Designing a nanobody against a Chryseobacterium XRE-family regulator

The target is a DNA-binding transcriptional regulator from Chryseobacterium with an XRE-family helix-turn-helix domain.

Target sequence: MMEKLKSLRKQRGYTQEYMSKIISTDVSNYSRKESGDVRIYDDEWEKLAKALDVPVEDIKEENPSSIVQNNDNLTFNDYSGWKRFII

Starting nanobody, numbered sequentially along the chain: QVQLAESGGGLVQAGGSLRLSCAASGRNFIPLREGWFRQAPGKERDFVAGIFVPLGNTYYADSVKGRFTITRDNYKNTLYLQMDSLKPEDTAVYYCKGEIILLDPSGTYDVWGQGTLVTVSS

Predicted starting complex, target first:
Amino acid sequence: MMEKLKSLRKQRGYTQEYMSKIISTDVSNYSRKESGDVRIYDDEWEKLAKALDVPVEDIKEENPSSIVQNNDNLTFNDYSGWKRFII
Amino acid sequence: QVQLAESGGGLVQAGGSLRLSCAASGRNFIPLREGWFRQAPGKERDFVAGIFVPLGNTYYADSVKGRFTITRDNYKNTLYLQMDSLKPEDTAVYYCKGEIILLDPSGTYDVWGQGTLVTVSS
Repeated sequence: MMEKLKSLRKQRGYTQEYMSKIISTDVSNYSRKESGDVRIYDDEWEKLAKALDVPVEDIKEENPSSIVQNNDNLTFNDYSGWKRFII
Repeated sequence: QVQLAESGGGLVQAGGSLRLSCAASGRNFIPLREGWFRQAPGKERDFVAGIFVPLGNTYYADSVKGRFTITRDNYKNTLYLQMDSLKPEDTAVYYCKGEIILLDPSGTYDVWGQGTLVTVSS
């Protein structure tokens, strides 16, 4: 279950149909990706994150072995849609 | 695949108003951020105003806050910049920019318009 993705999508008021268009799939397949039954690929994660206006780490489920907090995730946490757009 | 076309530039006296349009044409794309930039002769291109299309939130450069208003007609896929209380320092070529997701071939892209000249005389 992609609980972070589902929760943020609902918070933004986006439909699964809208999200399916973001990653060029049908709504049934998106629903299976959101439930965790079908894999979400890296390029799909990037598009979903941009549409939700968040870093990818805000919507990906954590790796079960990810105890170490990596400061290189600050690159994703420093992400600002306006910074990238402005420059 | 996606093209942006600015219009509405021209000559206007200081204190006047002007409305720029940026029409997006193309199929199978989803707009993310859209905005206006401007470039005066011999200067680098500067950000003016932007909108995050999916949620409608806007962002303005400090130099234009309170004078310029960005809006979008989502039905027409057209971005607008209402420019009020114009000053000679607003003289520039104005460009629209779009960050988009293309659906076929799938990807995220930046698209620029060709520009429209705004001249503000004193």

All structures and binding effects described here are computed rather than measured.

Round 1. What does Phe52Asn, in the nanobody's CDR2, do to the starting design?

Prediction: Binding is computed to be much weaker. Phe52 rests against target Ala51 and Asp53, and the variant has no reliable pose. A small amide probably cannot replace the ring's packing in this arrangement. The starting design remains the parent, the best design so far.

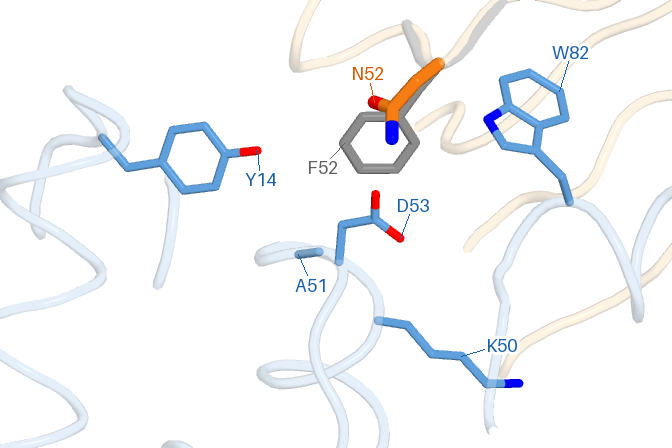
Phe52Asn near target Ala51 and Asp53, with the old side chain gray, the new one orange and target residues blue. These views use one predicted model apiece and draw its polar contacts as dashes; a bond that most other predictions lack is treated as absent in the text.

Round 2. How does Glu34Met in CDR1 fare?

Prediction: It underperforms in silico and is dropped. Glu34 only grazes target Phe85, and the methionine variant cannot be placed with confidence. So faint a contact does not explain the loss.

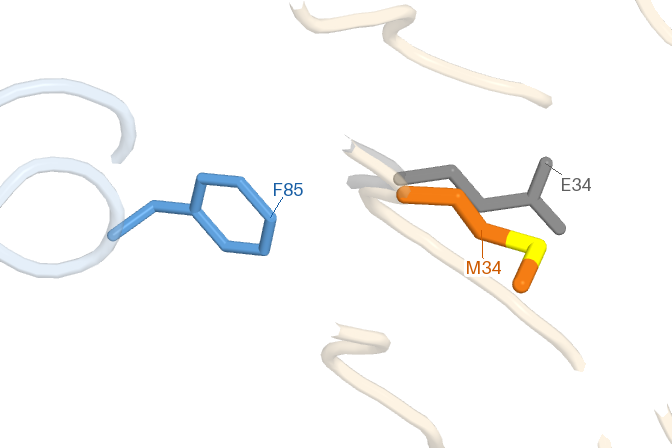
Glu34Met beside target Phe85.

Round 3. What comes of Phe52Tyr/Tyr59Leu/Ser106Asn, spanning CDR2 and CDR3?

Prediction: The trio is computed to be highly unfavorable, and the parent stays. Phe52 gains a hydroxyl near target Ala51 and Asp53, Tyr59 loses the ring that meets target Trp82 and Ile86, and Ser106, which hydrogen-bonds to target Lys47, becomes a larger amide. No dependable pose emerges, and the three effects cannot be separated.

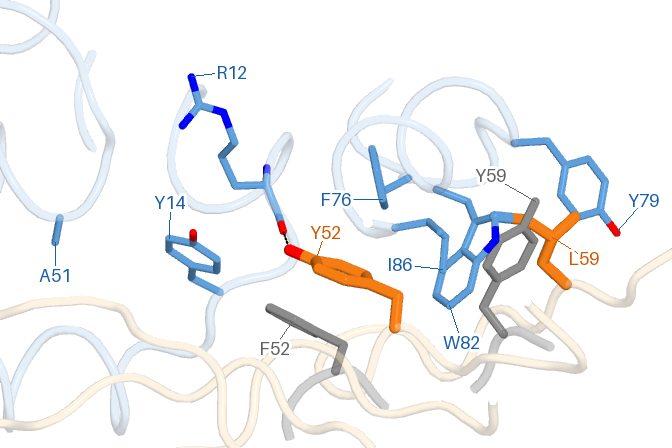
Phe52Tyr and Tyr59Leu with target Ala51, Trp82 and Ile86.

Round 4. What about Gly35Tyr/Pro54Phe/Ser106Gly, one mutation in each CDR?

Prediction: This variant is predicted to bind far more tightly and becomes the parent. Where Pro54 meets only target Tyr14, Phe54 reaches both Tyr14 and Tyr18, plausibly a better match for that aromatic patch. Gly106 gives up the hydrogen bond to target Lys47. Gly35 skims target Phe85, whereas Tyr35 makes no lasting contact.

The pose also shifts. Binder Arg33 leaves target Gly81 and Phe85, lies against Asp53 and gains hydrogen bonds to the backbone of Lys50 and Ala51, while binder Ile30 loses contact with target Tyr18. No single mutation can be credited with the gain.

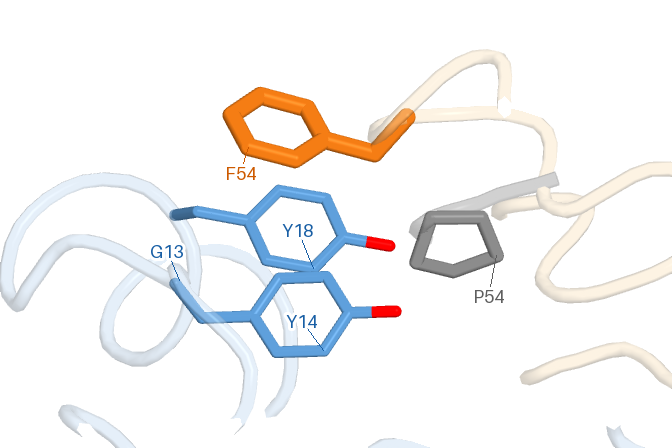
Pro54Phe with target Tyr14 and Tyr18.

Round 5. How does the new parent respond to Glu99Ile in CDR3?

Prediction: Its predicted binding is sharply reduced, so Glu99 stays. The glutamate sits near the like charge of target Asp53, but also lies against target Lys50. The variant's pose is uncertain, though losing an acid beside that lysine may cost more than relieving the repulsion gains.

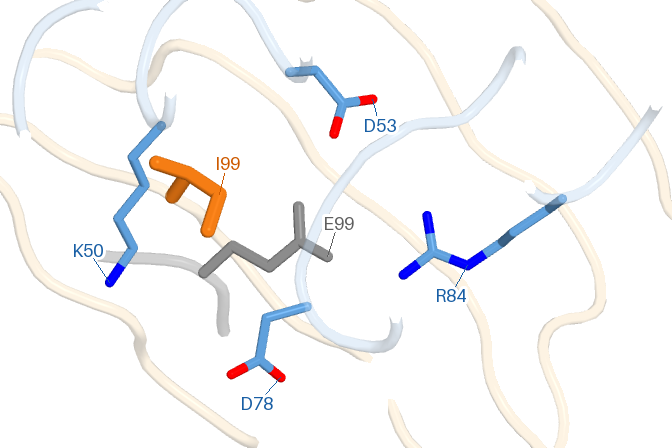
Glu99Ile near target Lys50 and Asp53.

Round 6. What is the effect of Tyr35Met in CDR1?

Prediction: It is predicted to destabilize the complex greatly, and Tyr35 is kept. The tyrosine has no persistent target contact, so the contacts do not explain why the variant lacks a reliable pose. The ring may support the nanobody's own loops.

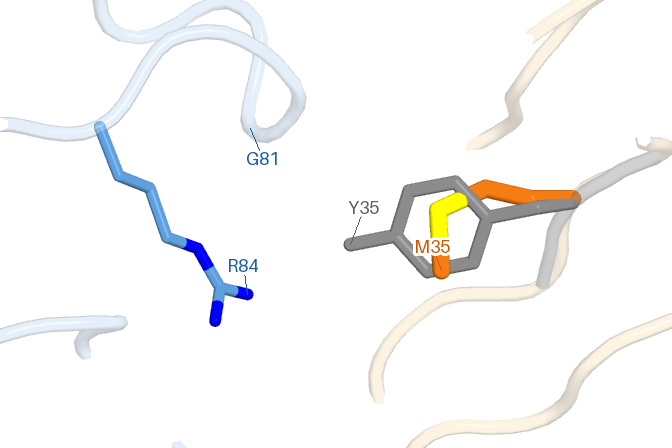
Tyr35Met with target Gly81 and Arg84.

Round 7. What does Phe52Asn do in the current parent?

Prediction: It outperforms the parent in silico and is carried forward. In the shifted pose, Phe52 merely brushes target Tyr14, while Asn52 forms a hydrogen bond to it. The mutation that removed packing in round 1 now appears to trade an underused ring for a polar contact. A substitution's value can depend on the pose in which it is made.

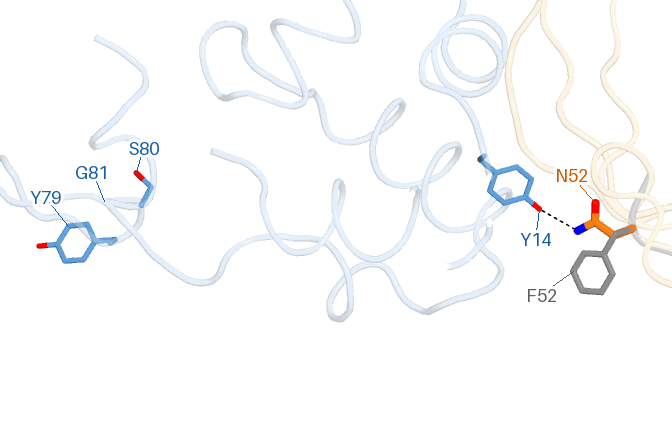
Phe52Asn beside target Tyr14.

Round 8. What happens with Leu55Tyr in CDR2?

Prediction: Much weaker binding is predicted, and Leu55 is retained. The leucine leans on target Tyr14, alongside binder Asn52 and Phe54. The variant has no trustworthy pose, perhaps because a longer, rigid ring crowds this cluster.

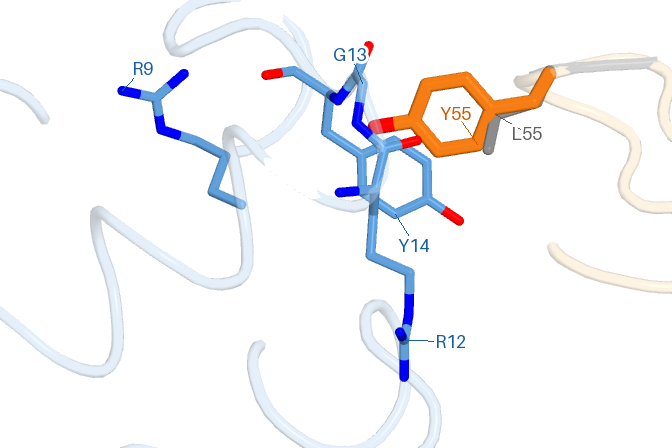
Leu55Tyr near target Arg12 and Tyr14.

Round 9. How does Ile30Asp in CDR1 compare with the parent?

Prediction: It underperforms by a wide margin in silico and is set aside. Ile30 lies against target Lys21 and Ile22. Aspartate could in principle pair with the lysine, but no clear pose results, suggesting that this stretch of helix favors nonpolar contact.

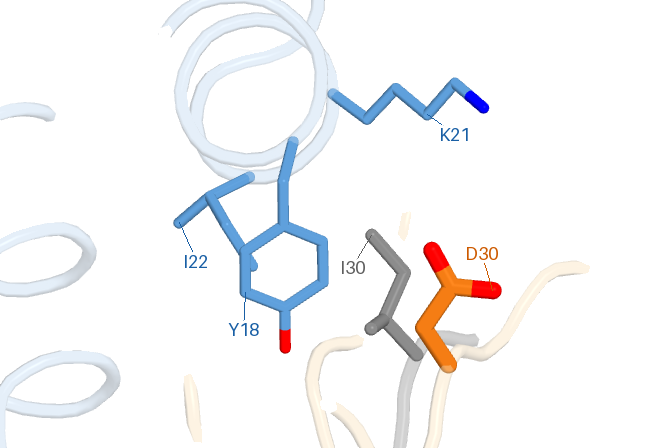
Ile30Asp with target Tyr18, Lys21 and Ile22.

Round 10. What follows from Leu103Val/Gly107Asp/Asp110Glu, all in CDR3?

Prediction: The set is computed to be strongly unfavorable and is not kept. Leu103 lightly touches target Lys21, Ile22 and Ser24, Gly107 grazes target Lys47, and Asp110 forms a salt bridge with target Lys50. Glutamate keeps the charge, but its extra length might misalign that bridge. With three mutations and an unresolved pose, the cause remains open.

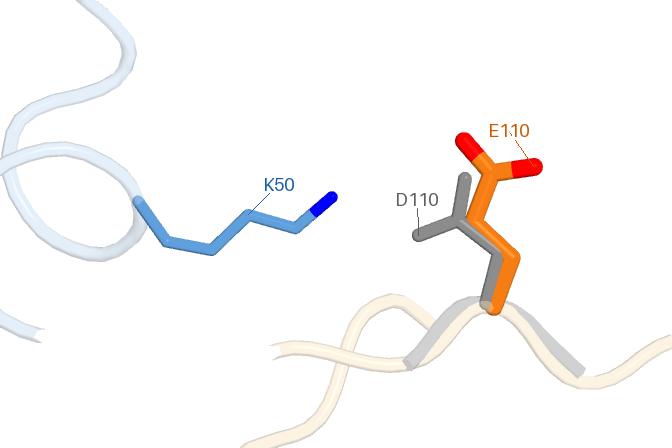
Asp110Glu beside target Lys50.

Round 11. And Glu34Met/Asn52Leu/Phe54Pro, across CDR1 and CDR2?

Prediction: Modelled binding is greatly reduced, leaving the parent in place. Leucine cannot make Asn52's hydrogen bond to target Tyr14, and proline lacks the ring with which Phe54 spans target Tyr14 and Tyr18. Glu34 has no steady target partner, although Glu34Met alone was unfavorable earlier. Any of the three could contribute, and the variant's placement is uncertain.

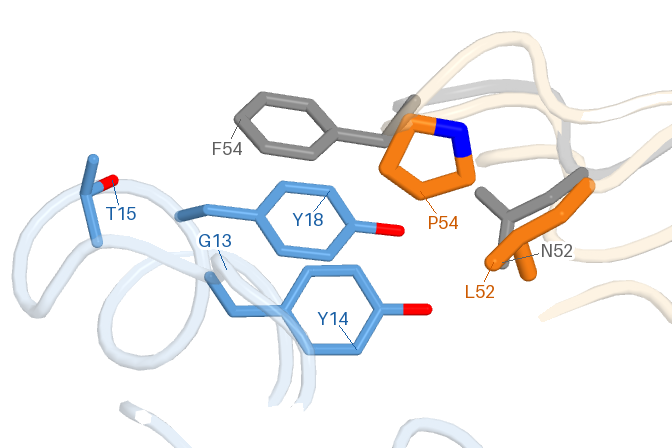
Phe54Pro and Asn52Leu with target Tyr14 and Tyr18.

Round 12. How does Leu32Pro/Asn52Val/Phe54Tyr, in the same two loops, turn out?

Prediction: It is predicted to destabilize the complex severely and is discarded. Leu32 nestles against target Lys50 and Ala51, and proline may both shrink that contact and bend CDR1. Valine removes the hydrogen-bonding group facing target Tyr14, while Tyr54 adds a hydroxyl by the aromatic patch. No firm pose is found, and no one mutation can be blamed.

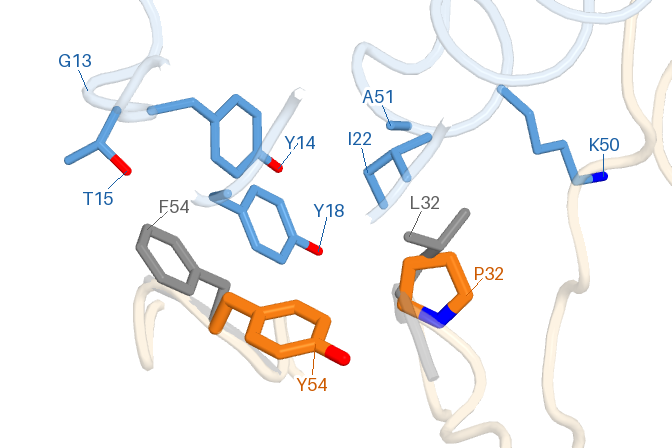
Phe54Tyr and Leu32Pro with target Tyr14, Tyr18, Lys50 and Ala51.

Round 13. What does Pro31Ala/Arg33Tyr/Leu103Pro, in CDR1 and CDR3, bring?

Prediction: The variant is expected to bind far more weakly, so the parent stands. Pro31 only skims target Tyr18, and Leu103 is similarly peripheral. Arg33, however, forms a salt bridge with target Asp53 and hydrogen-bonds to the backbone of Lys50 and Ala51. Losing that network plausibly explains the ill-defined pose, though removing one proline and adding another could also reshape the loops.

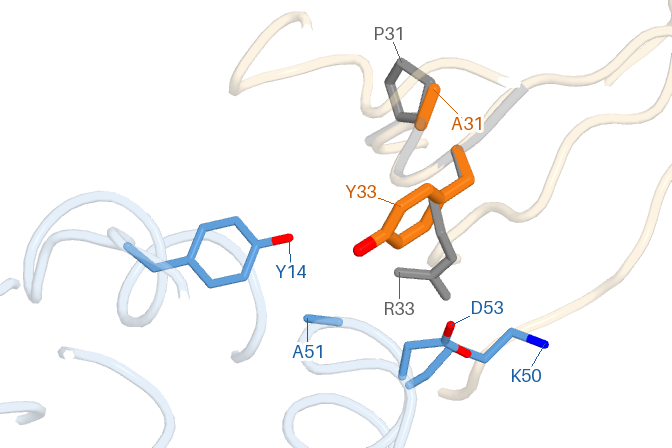
Arg33Tyr and Pro31Ala with target Lys50, Ala51 and Asp53.

Round 14. What is the result of Leu32Ile/Leu55Tyr/Ile101Met, touching all three CDRs?

Prediction: It underperforms heavily in silico and is dropped. Leu32 contacts target Lys50 and Ala51, Leu55 meets target Tyr14, and Ile101 fits against target Ile22, Lys47 and Lys50. The variant cannot be placed reliably. Leu55Tyr was very unfavorable alone, so this round says little about the other two mutations.

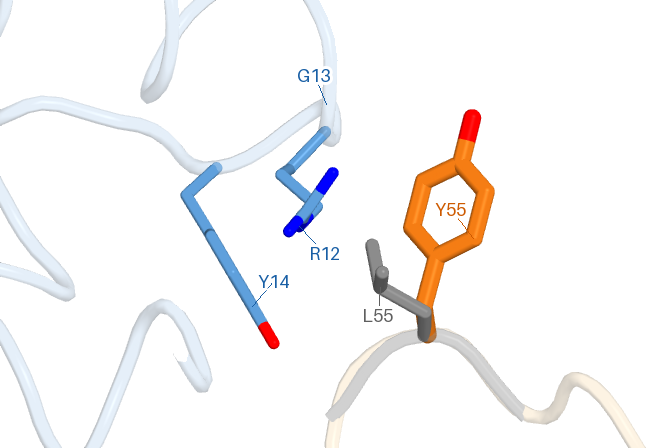
Leu55Tyr with target Arg12, Gly13 and Tyr14.

Round 15. What about Gly107Gln in CDR3?

Prediction: The mutation is computed to be unfavorable, and glycine stays. Both residues make only glancing contact with target Lys47, so the interface offers no clear reason. The loop may benefit from glycine's backbone freedom.

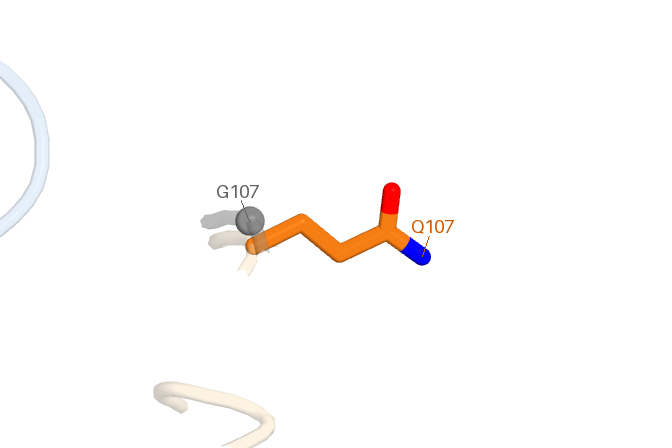
Gly107Gln, with no target residue near enough to be drawn.

Round 16. How does Leu32Gln in CDR1 affect the complex?

Prediction: It is predicted to be strongly destabilizing and is not adopted. Leu32 offers a nonpolar surface to target Lys50 and Ala51. Glutamine is similar in size but polar, and yields no convincing pose, which suggests that hydrophobic packing matters here.

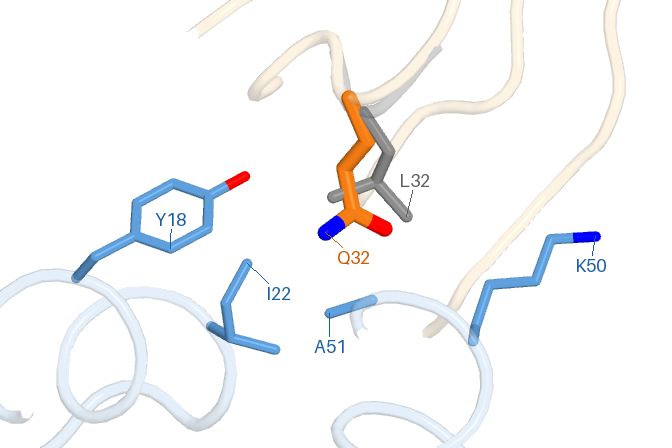
Leu32Gln near target Lys50 and Ala51.

Round 17. What happens with Phe54Leu/Leu102Ile/Gly107Tyr, in CDR2 and CDR3?

Prediction: Computed binding is much reduced, and the parent is kept. Leu54 lacks the ring that lies against target Tyr14 and Tyr18, while Leu102 and Gly107 scarcely reach target Lys47. Lost aromatic packing or a stiffer CDR3 could be responsible, but the pose is uncertain and the effects are not separated.

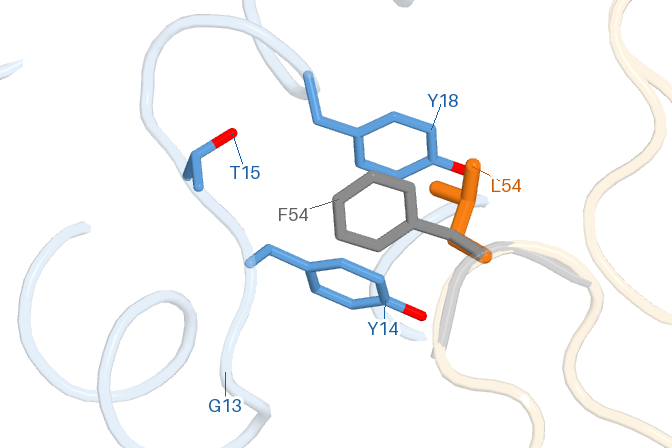
Phe54Leu with target Tyr14 and Tyr18.

The best design overall is the one from round 7. It carries Gly35Tyr/Phe52Asn/Pro54Phe/Ser106Gly, has a confidently modelled interface and is predicted to bind far more tightly than the starting nanobody.

Final sequence: QVQLAESGGGLVQAGGSLRLSCAASGRNFIPLREYWFRQAPGKERDFVAGINVFLGNTYYADSVKGRFTITRDNYKNTLYLQMDSLKPEDTAVYYCKGEIILLDPGGTYDVWGQGTLVTVSS

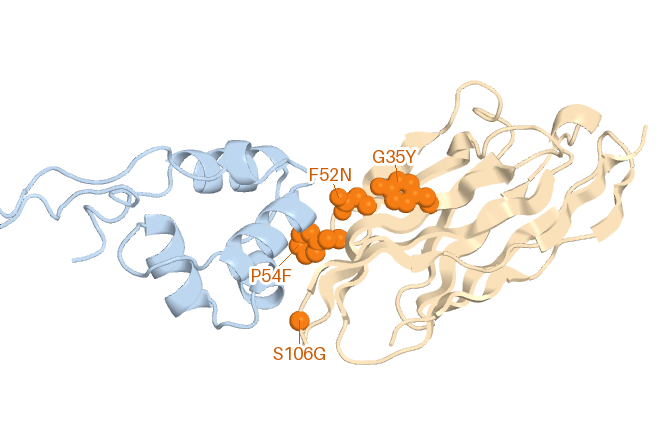
The final complex, with the target pale blue, the binder pale orange and the side chains that differ from the start as orange spheres.

What does this target want from a binder?

Around target Tyr14 and Tyr18, the predictions favor a CDR2 with an aromatic ring at position 54, a leucine at 55 and, in the shifted pose, a small hydrogen-bonding amide at 52. Along the target's helices they favor aliphatic side chains: binder Ile30 against Lys21 and Ile22, binder Leu32 against Lys50 and Ala51, and binder Ile101 against Ile22, Lys47 and Lys50, where binder Thr108 adds packing on both lysines. Two charged residues complete the modelled interface, with binder Arg33 engaging target Asp53 and the nearby backbone, and binder Asp110 pairing with target Lys50.

The single mutations argue against an acid at binder position 30, a polar amide at 32 and a bulky ring at 55. They also favor keeping Tyr35, Glu99 and Gly107, whose value is hard to read from target contacts alone. The case for Arg33, Phe54, Ile101 and Asp110 is less direct, since it rests on modelled contacts and on mutations made in combination.